Substitutions in a nanobody directed at a Bacillaceae antibiotic biosynthesis monooxygenase

The target was an antibiotic biosynthesis monooxygenase from Bacillaceae.

Target sequence: MQLQLRLLQANEEKGGELFRSLSKVAKSSREENGCIQYVLHRSLEDEDVYVLYETWTDEEALHNHIQSAHYQTYRSEIEPIVKDRSVYKLEKLGS

Starting nanobody, numbered sequentially along the chain: QVQLQESGGGLVQAGGSLRLSCAASGSSLRINAMGWYRQAPGKQREFVAISVKGEITLAGSVKGRFTISRDNAKNTVYLQMNSLEPEDTAVYYCNVELDSDEYWGQGTQVTVSA

Backbone model:
Amino acid sequence: MQLQLRLLQANEEKGGELFRSLSKVAKSSREENGCIQYVLHRSLEDEDVYVLYETWTDEEALHNHIQSAHYQTYRSEIEPIVKDRSVYKLEKLGS
Amino acid sequence: QVQLQESGGGLVQAGGSLRLSCAASGSSLRINAMGWYRQAPGKQREFVAISVKGEITLAGSVKGRFTISRDNAKNTVYLQMNSLEPEDTAVYYCNVELDSDEYWGQGTQVTVSA
Repeated sequence: MQLQLRLLQANEEKGGELFRSLSKVAKSSREENGCIQYVLHRSLEDEDVYVLYETWTDEEALHNHIQSAHYQTYRSEIEPIVKDRSVYKLEKLGS
Repeated sequence: QVQLQESGGGLVQAGGSLRLSCAASGSSLRINAMGWYRQAPGKQREFVAISVKGEITLAGSVKGRFTISRDNAKNTVYLQMNSLEPEDTAVYYCNVELDSDEYWGQGTQVTVSA
């Protein structure tokens, strides 16, 4: 199981555009074989900050996602409208 | 292990041209995206250009002046910068998405004199 967080901060006045791009890629990503979860969040403290929480069955499922047309469209769309983007690969700790 | 080698920076007069290159070392690399970012002194790093599987996107401030291209056989991305302005002065960084990971170059200085 591969867990990722993607944090994205929109440029000034680009929050709506970023939201629309993230919503589109999330819809397509949830339809992929090997996508367990793909959930879009907005920060309650900064309305220009969005977070994707992603769970994939394995590394190959994540790789196939990154090679997909909807991922490539998302990457091209967001780069000119974000000022910061981070990706964290996560390991679930016991709880 | 992935290494990025950037080159092509330097000093140029306004109106001039430079060509930056960034080569990713390794064999059988699954490169998804290659791009360029820049950071001027005292400013945040900003997007310049990206190539995602042959699809090209340029920042609005450089459209018509800059072009990006890739040589996939050499795992190399190029930034052709024409009609340079003093406002283009910055450290230019290569960014590569390989598999599910991202890599950043060390940066190359571009200085445009009036």

All structures and changes in binding described here were predicted by computation, and none was measured.

The first design, Asn95Trp + Glu102Leu in CDR3, made a weaker predicted interaction than the starting nanobody. Glu102 had formed a salt bridge with target Arg85, while Asn95 had only grazed target Arg75 and Arg85. The variant could not be placed reliably on the target. Removing an acid and setting hydrophobic groups beside these arginines probably suited the patch poorly, and the starting nanobody remained the current lead.

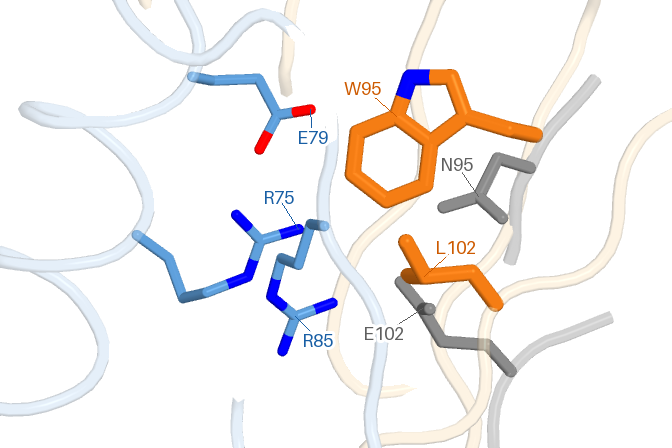
Asn95Trp + Glu102Leu near target Arg75, Glu79 and Arg85, with old side chains gray, new ones orange and target residues blue. In every panel, a dashed line is a polar contact in that particular model; the text follows the consensus of the predictions, so the two can differ.

Predicted affinity after Asn95Asp + Ser100Gly stood below that of the current lead. Ser100 had rested against target Leu62 and hydrogen-bonded to target Lys89. No dependable complex emerged, but glycine lacks the hydroxyl and may have loosened CDR3, outweighing any benefit of an acid near the target arginines.

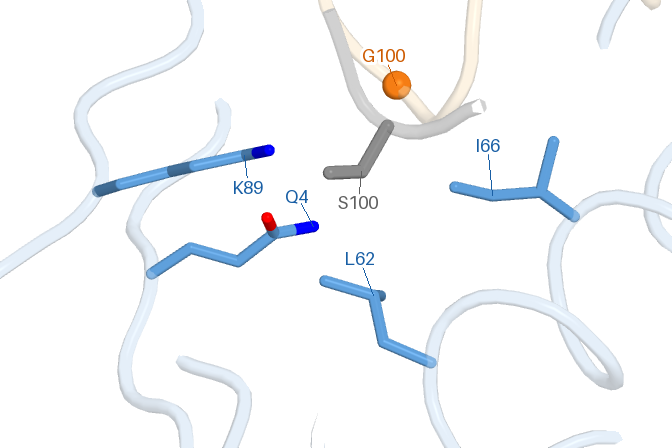
Ser100Gly with target Gln4, Leu62, Ile66 and Lys89.

The expected effect of Thr57Ile in CDR2 was weaker binding. Thr57 had packed against target Pro80, and the variant's binding mode was uncertain. Isoleucine replaces the hydroxyl with a larger nonpolar group, so this site may have had little room for extra branched bulk.

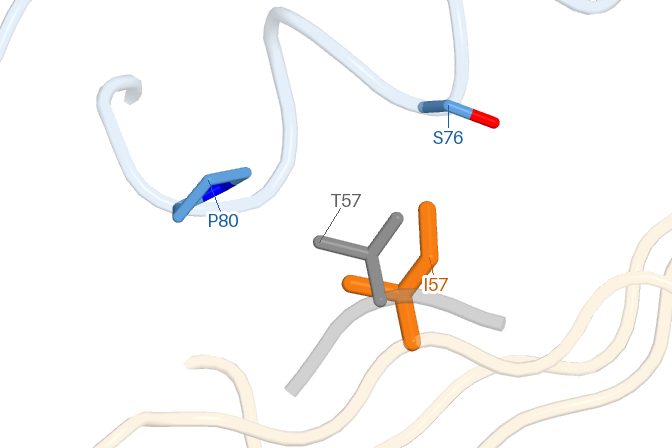
Thr57Ile beside target Ser76 and Pro80.

The modelled interaction of the Glu102Asp variant kept roughly the strength of the current lead. The shorter acid preserved the salt bridge with target Arg85, suggesting that charge mattered more here than reach. Elsewhere, binder Arg30 lost its hydrogen bond to target His63. The substitution was not carried forward.

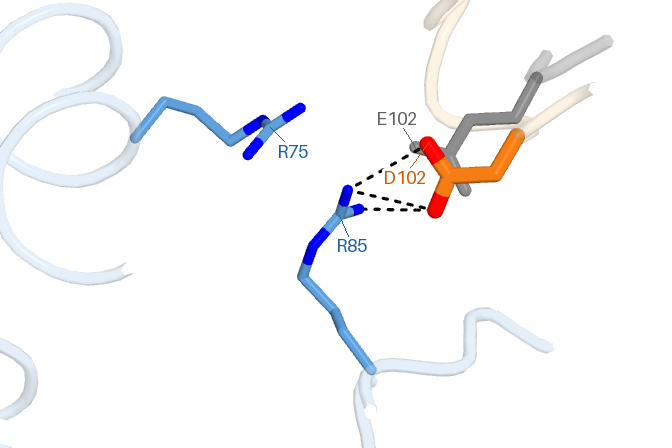
Glu102Asp with target Arg75 and Arg85.

Computed affinity after Asp99Val fell below that of the current lead. Asp99 had made only marginal contact with target His63 and Ile66, and the variant had no well-defined placement. The contacts did not explain the loss, although a branched valine might have altered the shape of CDR3.

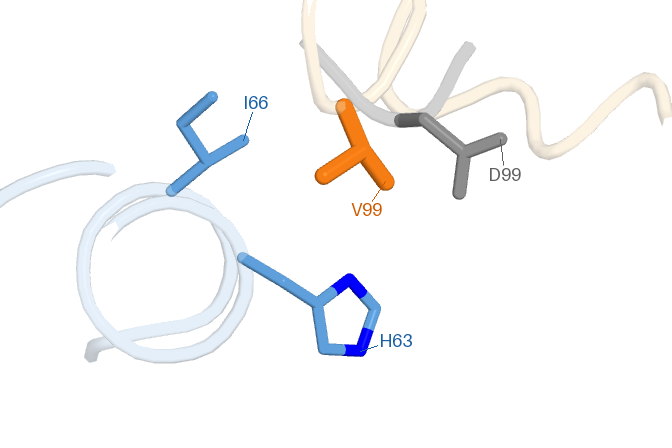
Asp99Val near target His63 and Ile66.

Asn95Gln + Glu97Met was predicted to weaken binding. Glu97 had packed against target Tyr71, hydrogen-bonded to it and formed a salt bridge with target Arg75, whereas Asn95 had been peripheral. Methionine cannot reproduce the polar contacts of a carboxylate. That was a plausible cause, though the new complex was uncertain and neither substitution was tested alone.

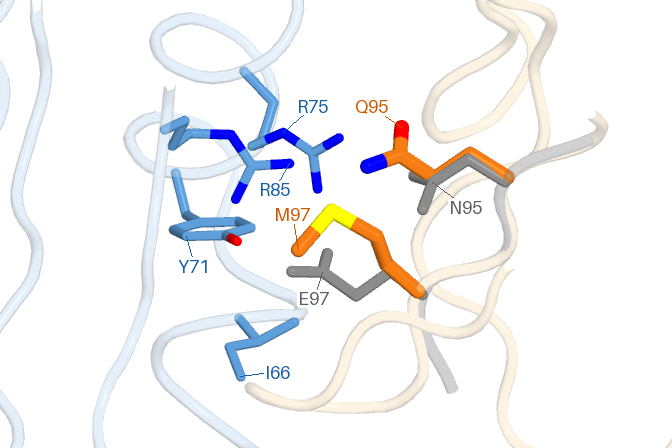
Asn95Gln + Glu97Met laid onto the earlier design's pose, with target Ile66, Tyr71, Arg75 and Arg85.

The Asn32Gln + Ile50Phe variant lost predicted binding strength against the current lead. Asn32 in CDR1 had lain against target Ile66, and Ile50 in CDR2 against target Glu79. Both replacements were larger and may have crowded the interface, but there was no reliable model of the complex to confirm this.

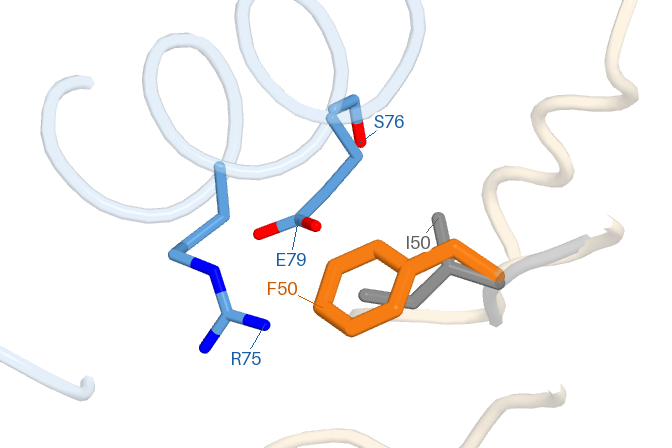
Ile50Phe superimposed on the earlier design's pose, with target Arg75, Ser76 and Glu79.

After Arg30Asn + Ile50Thr, predicted affinity was lower than that of the current lead. Arg30 had formed a salt bridge with target Glu60 and had both packed against and hydrogen-bonded to target His63. Asparagine lacks that charge and length, while threonine offers less nonpolar surface to target Glu79. Either could have contributed, and the variant's orientation remained unresolved.

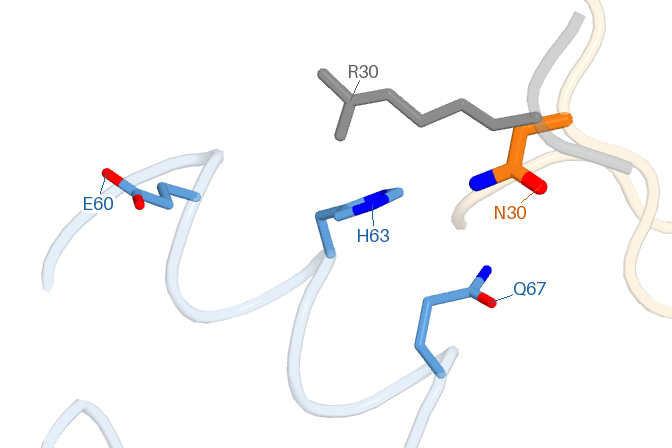
Arg30Asn with target Glu60, His63 and Gln67.

The expected effect of Ile50Leu + Glu55Lys was stronger binding. Leu50 kept the contact with target Glu79 and also reached target Arg75. Lys55 packed against target Ser76, which Glu55 had only brushed, and binder Glu97 gained contact with target Ile66. Leucine's different branching may have fitted the helix better, and lysine may have eased repulsion from target Glu79. Both substitutions were kept, and this design became the current lead.

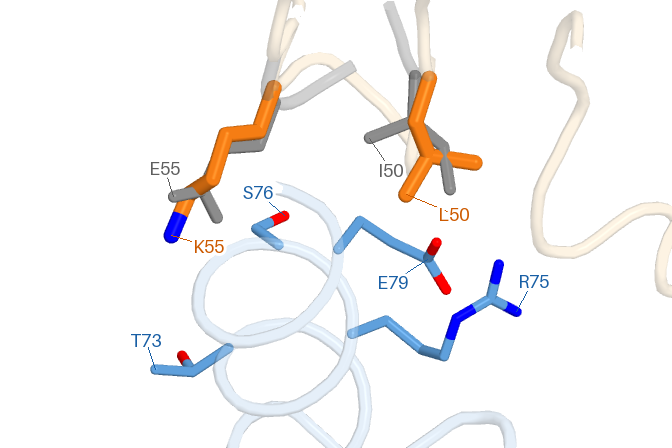
Ile50Leu + Glu55Lys with target Thr73, Arg75, Ser76 and Glu79.

The modelled interaction of the Thr57Ala variant gained strength over the current lead. Ala57 retained contact with target Pro80 and added target Ser76. Binder Lys55 now reached target Thr73, although Glu97 lost its contact with target Ile66. Together with the earlier isoleucine result, this suggested that a small side chain let CDR2 settle closer to the end of the target helix. Ala57 was carried forward.

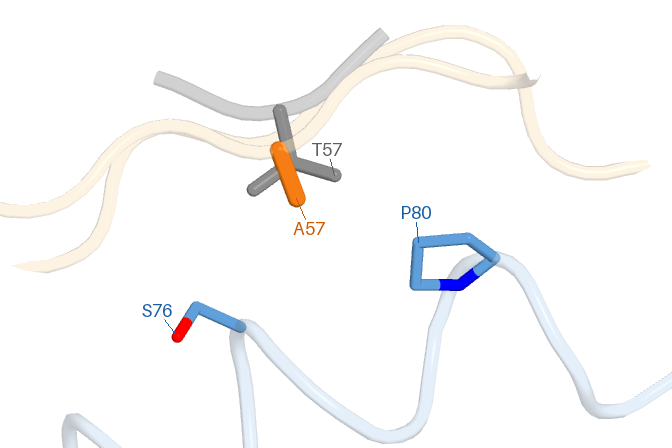
Thr57Ala beside target Ser76 and Pro80.

Predicted affinity after Gly54Glu + Asp101Tyr stood above that of the current lead. Position 54 went from no consistent contact to a slight one with target Gln72. Tyr101 packed against target Lys89 in place of the aspartate's salt bridge, and binder Asp99 lost packing with target His63. An aromatic ring along a lysine chain may be worth more than an exposed ion pair, but the substitutions were not separated. Both entered the current lead.

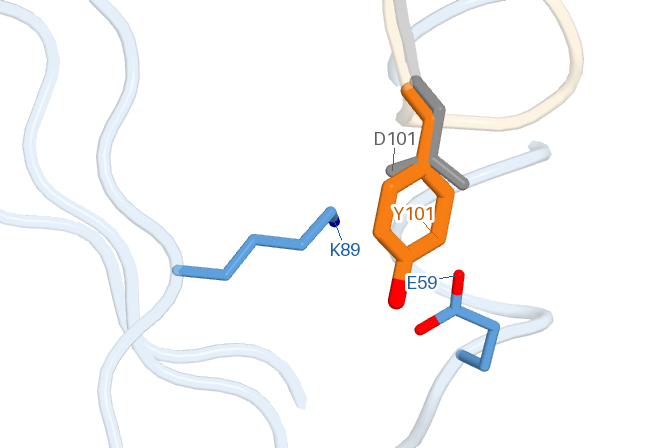
Asp101Tyr with target Glu59 and Lys89.

Leu50Asp + Lys53Gln + Tyr101Ser was predicted to make binding much weaker. Leu50 had packed against target Arg75 and Glu79, Lys53 had hydrogen-bonded to target Gln67 and lain against Gln72, and Tyr101 had covered target Lys89. No convincing bound arrangement was found. An acid beside target Glu79 was probably repulsive, and the loss of leucine and tyrosine packing may have added to the cost.

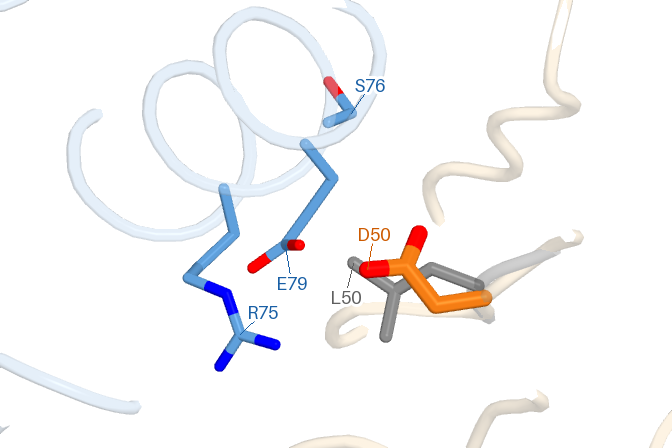
Leu50Asp laid onto the earlier design's pose, with target Arg75, Ser76 and Glu79.

The Asn32Ser + Lys53Gly + Leu58Tyr variant made a stronger predicted interaction than the current lead and replaced it. Ser32 still packed against target Ile66, and binder Glu97 regained contact with that residue. Gly53 gave up the hydrogen bond to target Gln67 and only skimmed Gln72, while Lys55 lost contact with target Thr73. Tyr58, like the leucine, scarcely met target Pro80. These contacts did not readily explain the gain, although smaller residues at 32 and 53 may have relieved crowding.

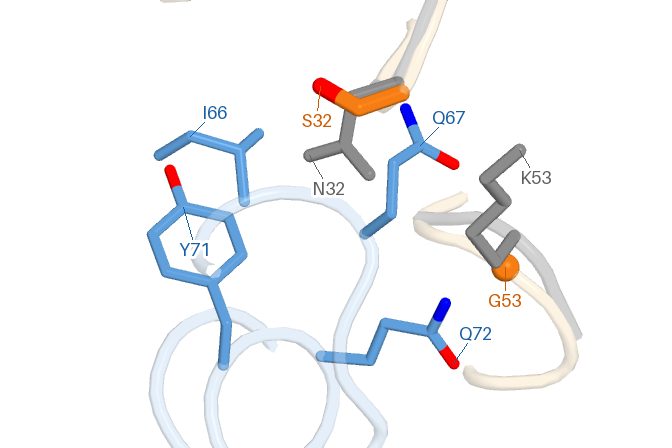
Asn32Ser + Lys53Gly with target Ile66, Gln67, Tyr71 and Gln72.

Computed affinity after Ser32Asn + Ser100Gly stood below that of the current lead. The restored Asn32 added a hydrogen bond to the backbone of target Ile66. However, Gly100 lost the serine's packing against target Leu62 and its backbone and side-chain hydrogen bonds to target Lys89, and binder Glu97 no longer packed against target Ile66. The losses in CDR3 seemed the likelier cause.

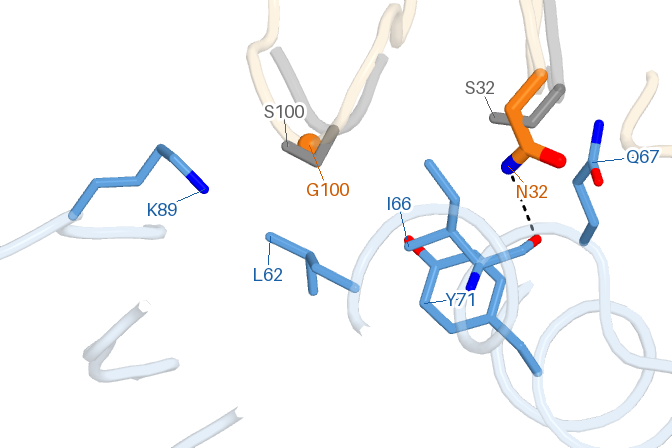
Ser32Asn + Ser100Gly with target Leu62, Ile66, Gln67, Tyr71 and Lys89.

Lys55Ser + Ser100Asp was expected to leave binding about unchanged. Ser55 kept contact with target Gln72 but not Ser76. Asp100 exchanged the serine's contacts for salt bridges with target Arg6 and Lys89, a hydrogen bond to target Gln4 and packing against target Val87. Binder Leu50, Glu54 and Asp99 gained contacts with target Glu79, Gln72 and His63, respectively, but Glu97 disengaged from target Ile66 and Tyr71. Gains and losses apparently cancelled, and the current lead was retained.

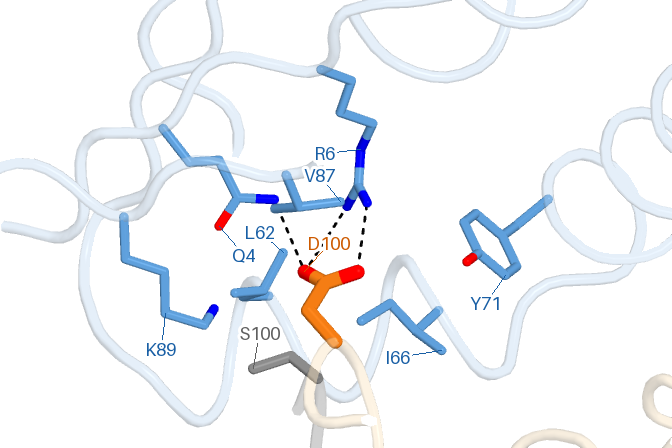
Ser100Asp with target Gln4, Arg6, Leu62, Ile66, Tyr71, Val87 and Lys89.

The modelled interaction of the Arg30Asn + Tyr58Val + Glu97Val variant was far weaker than that of the current lead. Asn30 still engaged target His63 but lacked the salt bridge to target Glu60. Val97 lost the contacts with target Tyr71 and the salt bridge to target Arg75, and only grazed Ile66 and Arg75. Binder Ser100 also lost its backbone hydrogen bond to target Lys89. Since position 58 stayed peripheral, the missing charges probably accounted for most of the decline.

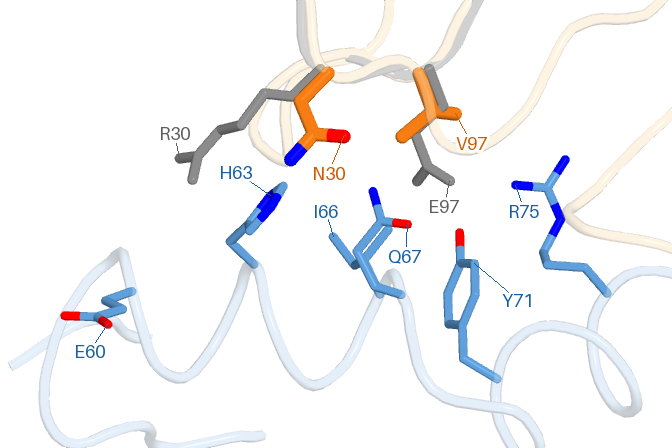
Arg30Asn + Glu97Val with target Glu60, His63, Ile66, Gln67, Tyr71 and Arg75.

Predicted affinity after Ser32Tyr + Asp99Asn + Tyr101Gly stood far below that of the current lead. Tyr32 stayed against target Ile66 and hydrogen-bonded to target His63, the Asn99 backbone bonded to target Lys89, and Leu50 gained packing with target Glu79. Gly101, however, made no lasting contact. Binder Glu97 lost packing with target Ile66 and Tyr71, as did Ser100 with target Leu62. The new hydrogen bonds apparently could not compensate for a less closely packed CDR3.

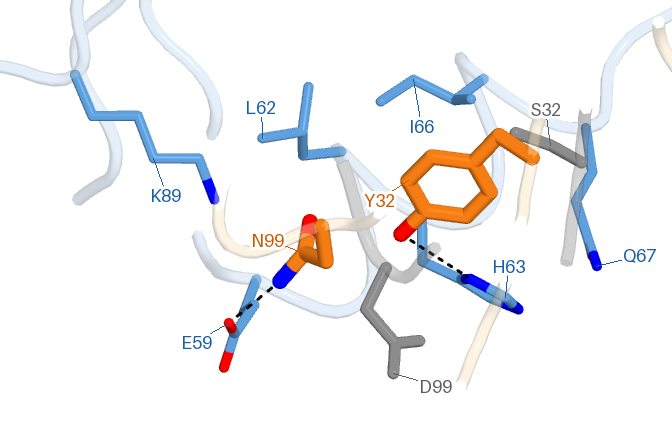
Ser32Tyr + Asp99Asn with target Glu59, Leu62, His63, Ile66, Gln67 and Lys89.

The expected effect of Val52Ala + Ser100Gly + Glu102Asp was weaker binding. Ala52 kept the valine's contact with target Gln72 but no longer reached Arg75, and Gly100 again gave up the serine's hold on target Leu62 and Lys89. Binder Glu97 lost contact with target Ile66, while Lys55 reached target Thr73 and the Asp99 backbone bonded to target Lys89. Asp102 preserved the salt bridge to target Arg85 and had earlier been neutral alone, which pointed to the other substitutions.

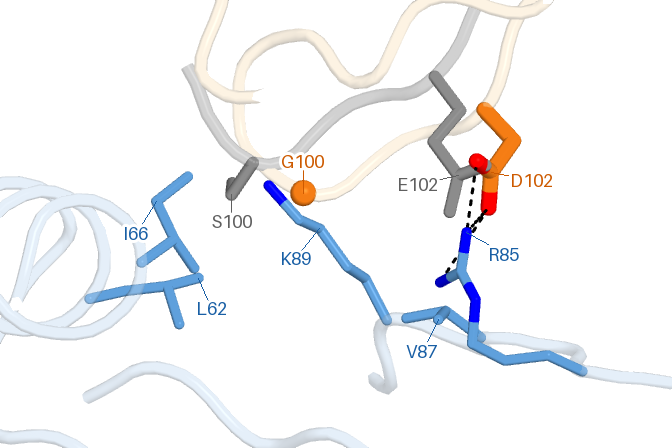
Ser100Gly + Glu102Asp with target Leu62, Ile66, Arg85, Val87 and Lys89.

The Ala57Lys + Ser100Gly + Tyr101Ser variant lost a great deal of predicted binding strength against the current lead. Lys57 still packed against target Ser76 and Pro80, but Gly100 and Ser101 made only glancing contacts around target Lys89, and Glu97 lost contact with target Ile66. New contacts from binder Leu50, Lys55 and Asp99 to target Glu79, Thr73 and Lys89, respectively, did not compensate. Trimming adjacent CDR3 side chains was probably costly, and bulk at position 57 may also have contributed.

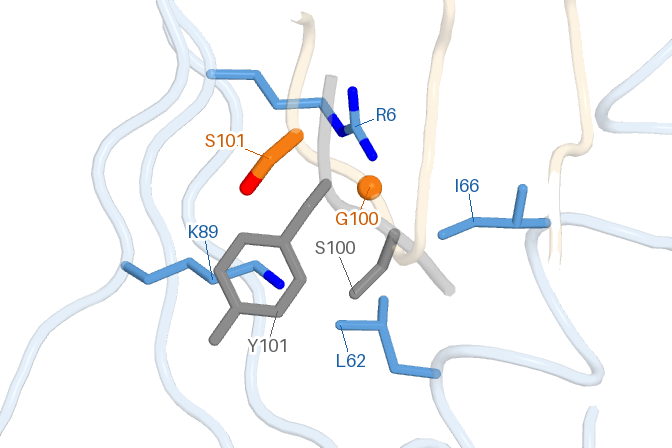
Ser100Gly + Tyr101Ser with target Arg6, Leu62, Ile66 and Lys89.

The best design overall carried Asn32Ser + Ile50Leu + Lys53Gly + Gly54Glu + Glu55Lys + Thr57Ala + Leu58Tyr + Asp101Tyr. Its complex was modelled with confidence, and its predicted binding was far stronger than that of the starting nanobody.

Final sequence: QVQLQESGGGLVQAGGSLRLSCAASGSSLRISAMGWYRQAPGKQREFVALSVGEKIAYAGSVKGRFTISRDNAKNTVYLQMNSLEPEDTAVYYCNVELDSYEYWGQGTQVTVSA

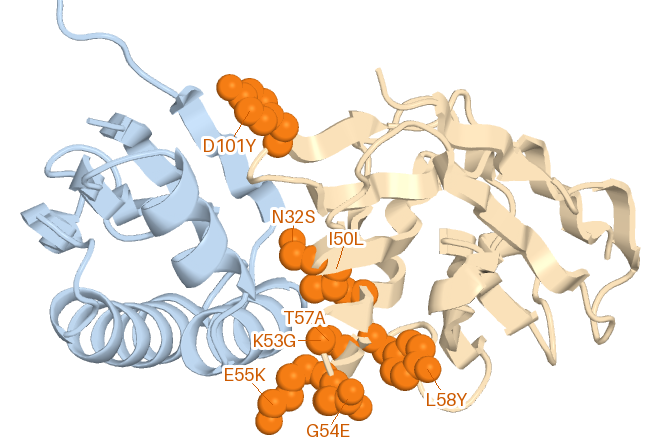
The whole final complex, with the target pale blue, the binder pale orange and side chains that differ from the start as orange spheres.

Overall, the predictions favored a binder that kept its charged anchors: Arg30 against target Glu60 and His63, Glu97 against target Tyr71 and Arg75, and either acid at 102 against target Arg85. Framework Tyr37 and Phe47, which were never varied, met the target around Glu79 and Pro80. Along the target's helical surface, the favored design placed serine at 32 against Ile66, leucine at 50 and valine at 52 against Arg75, and lysine at 55 and alanine at 57 against Ser76. Only the benefit of Ala57 was shown in isolation. Near target Lys89, the predictions favored serine at 100, with aspartate apparently tolerated, and tyrosine at 101.

The predictions disfavored isoleucine at 57 and valine at 99, each tested alone. Combined substitutions further argued against glycine at 100, small residues at 101, nonpolar replacements for the acids at 97 and 102, loss of the charge at 30, and polar or aromatic residues at 50.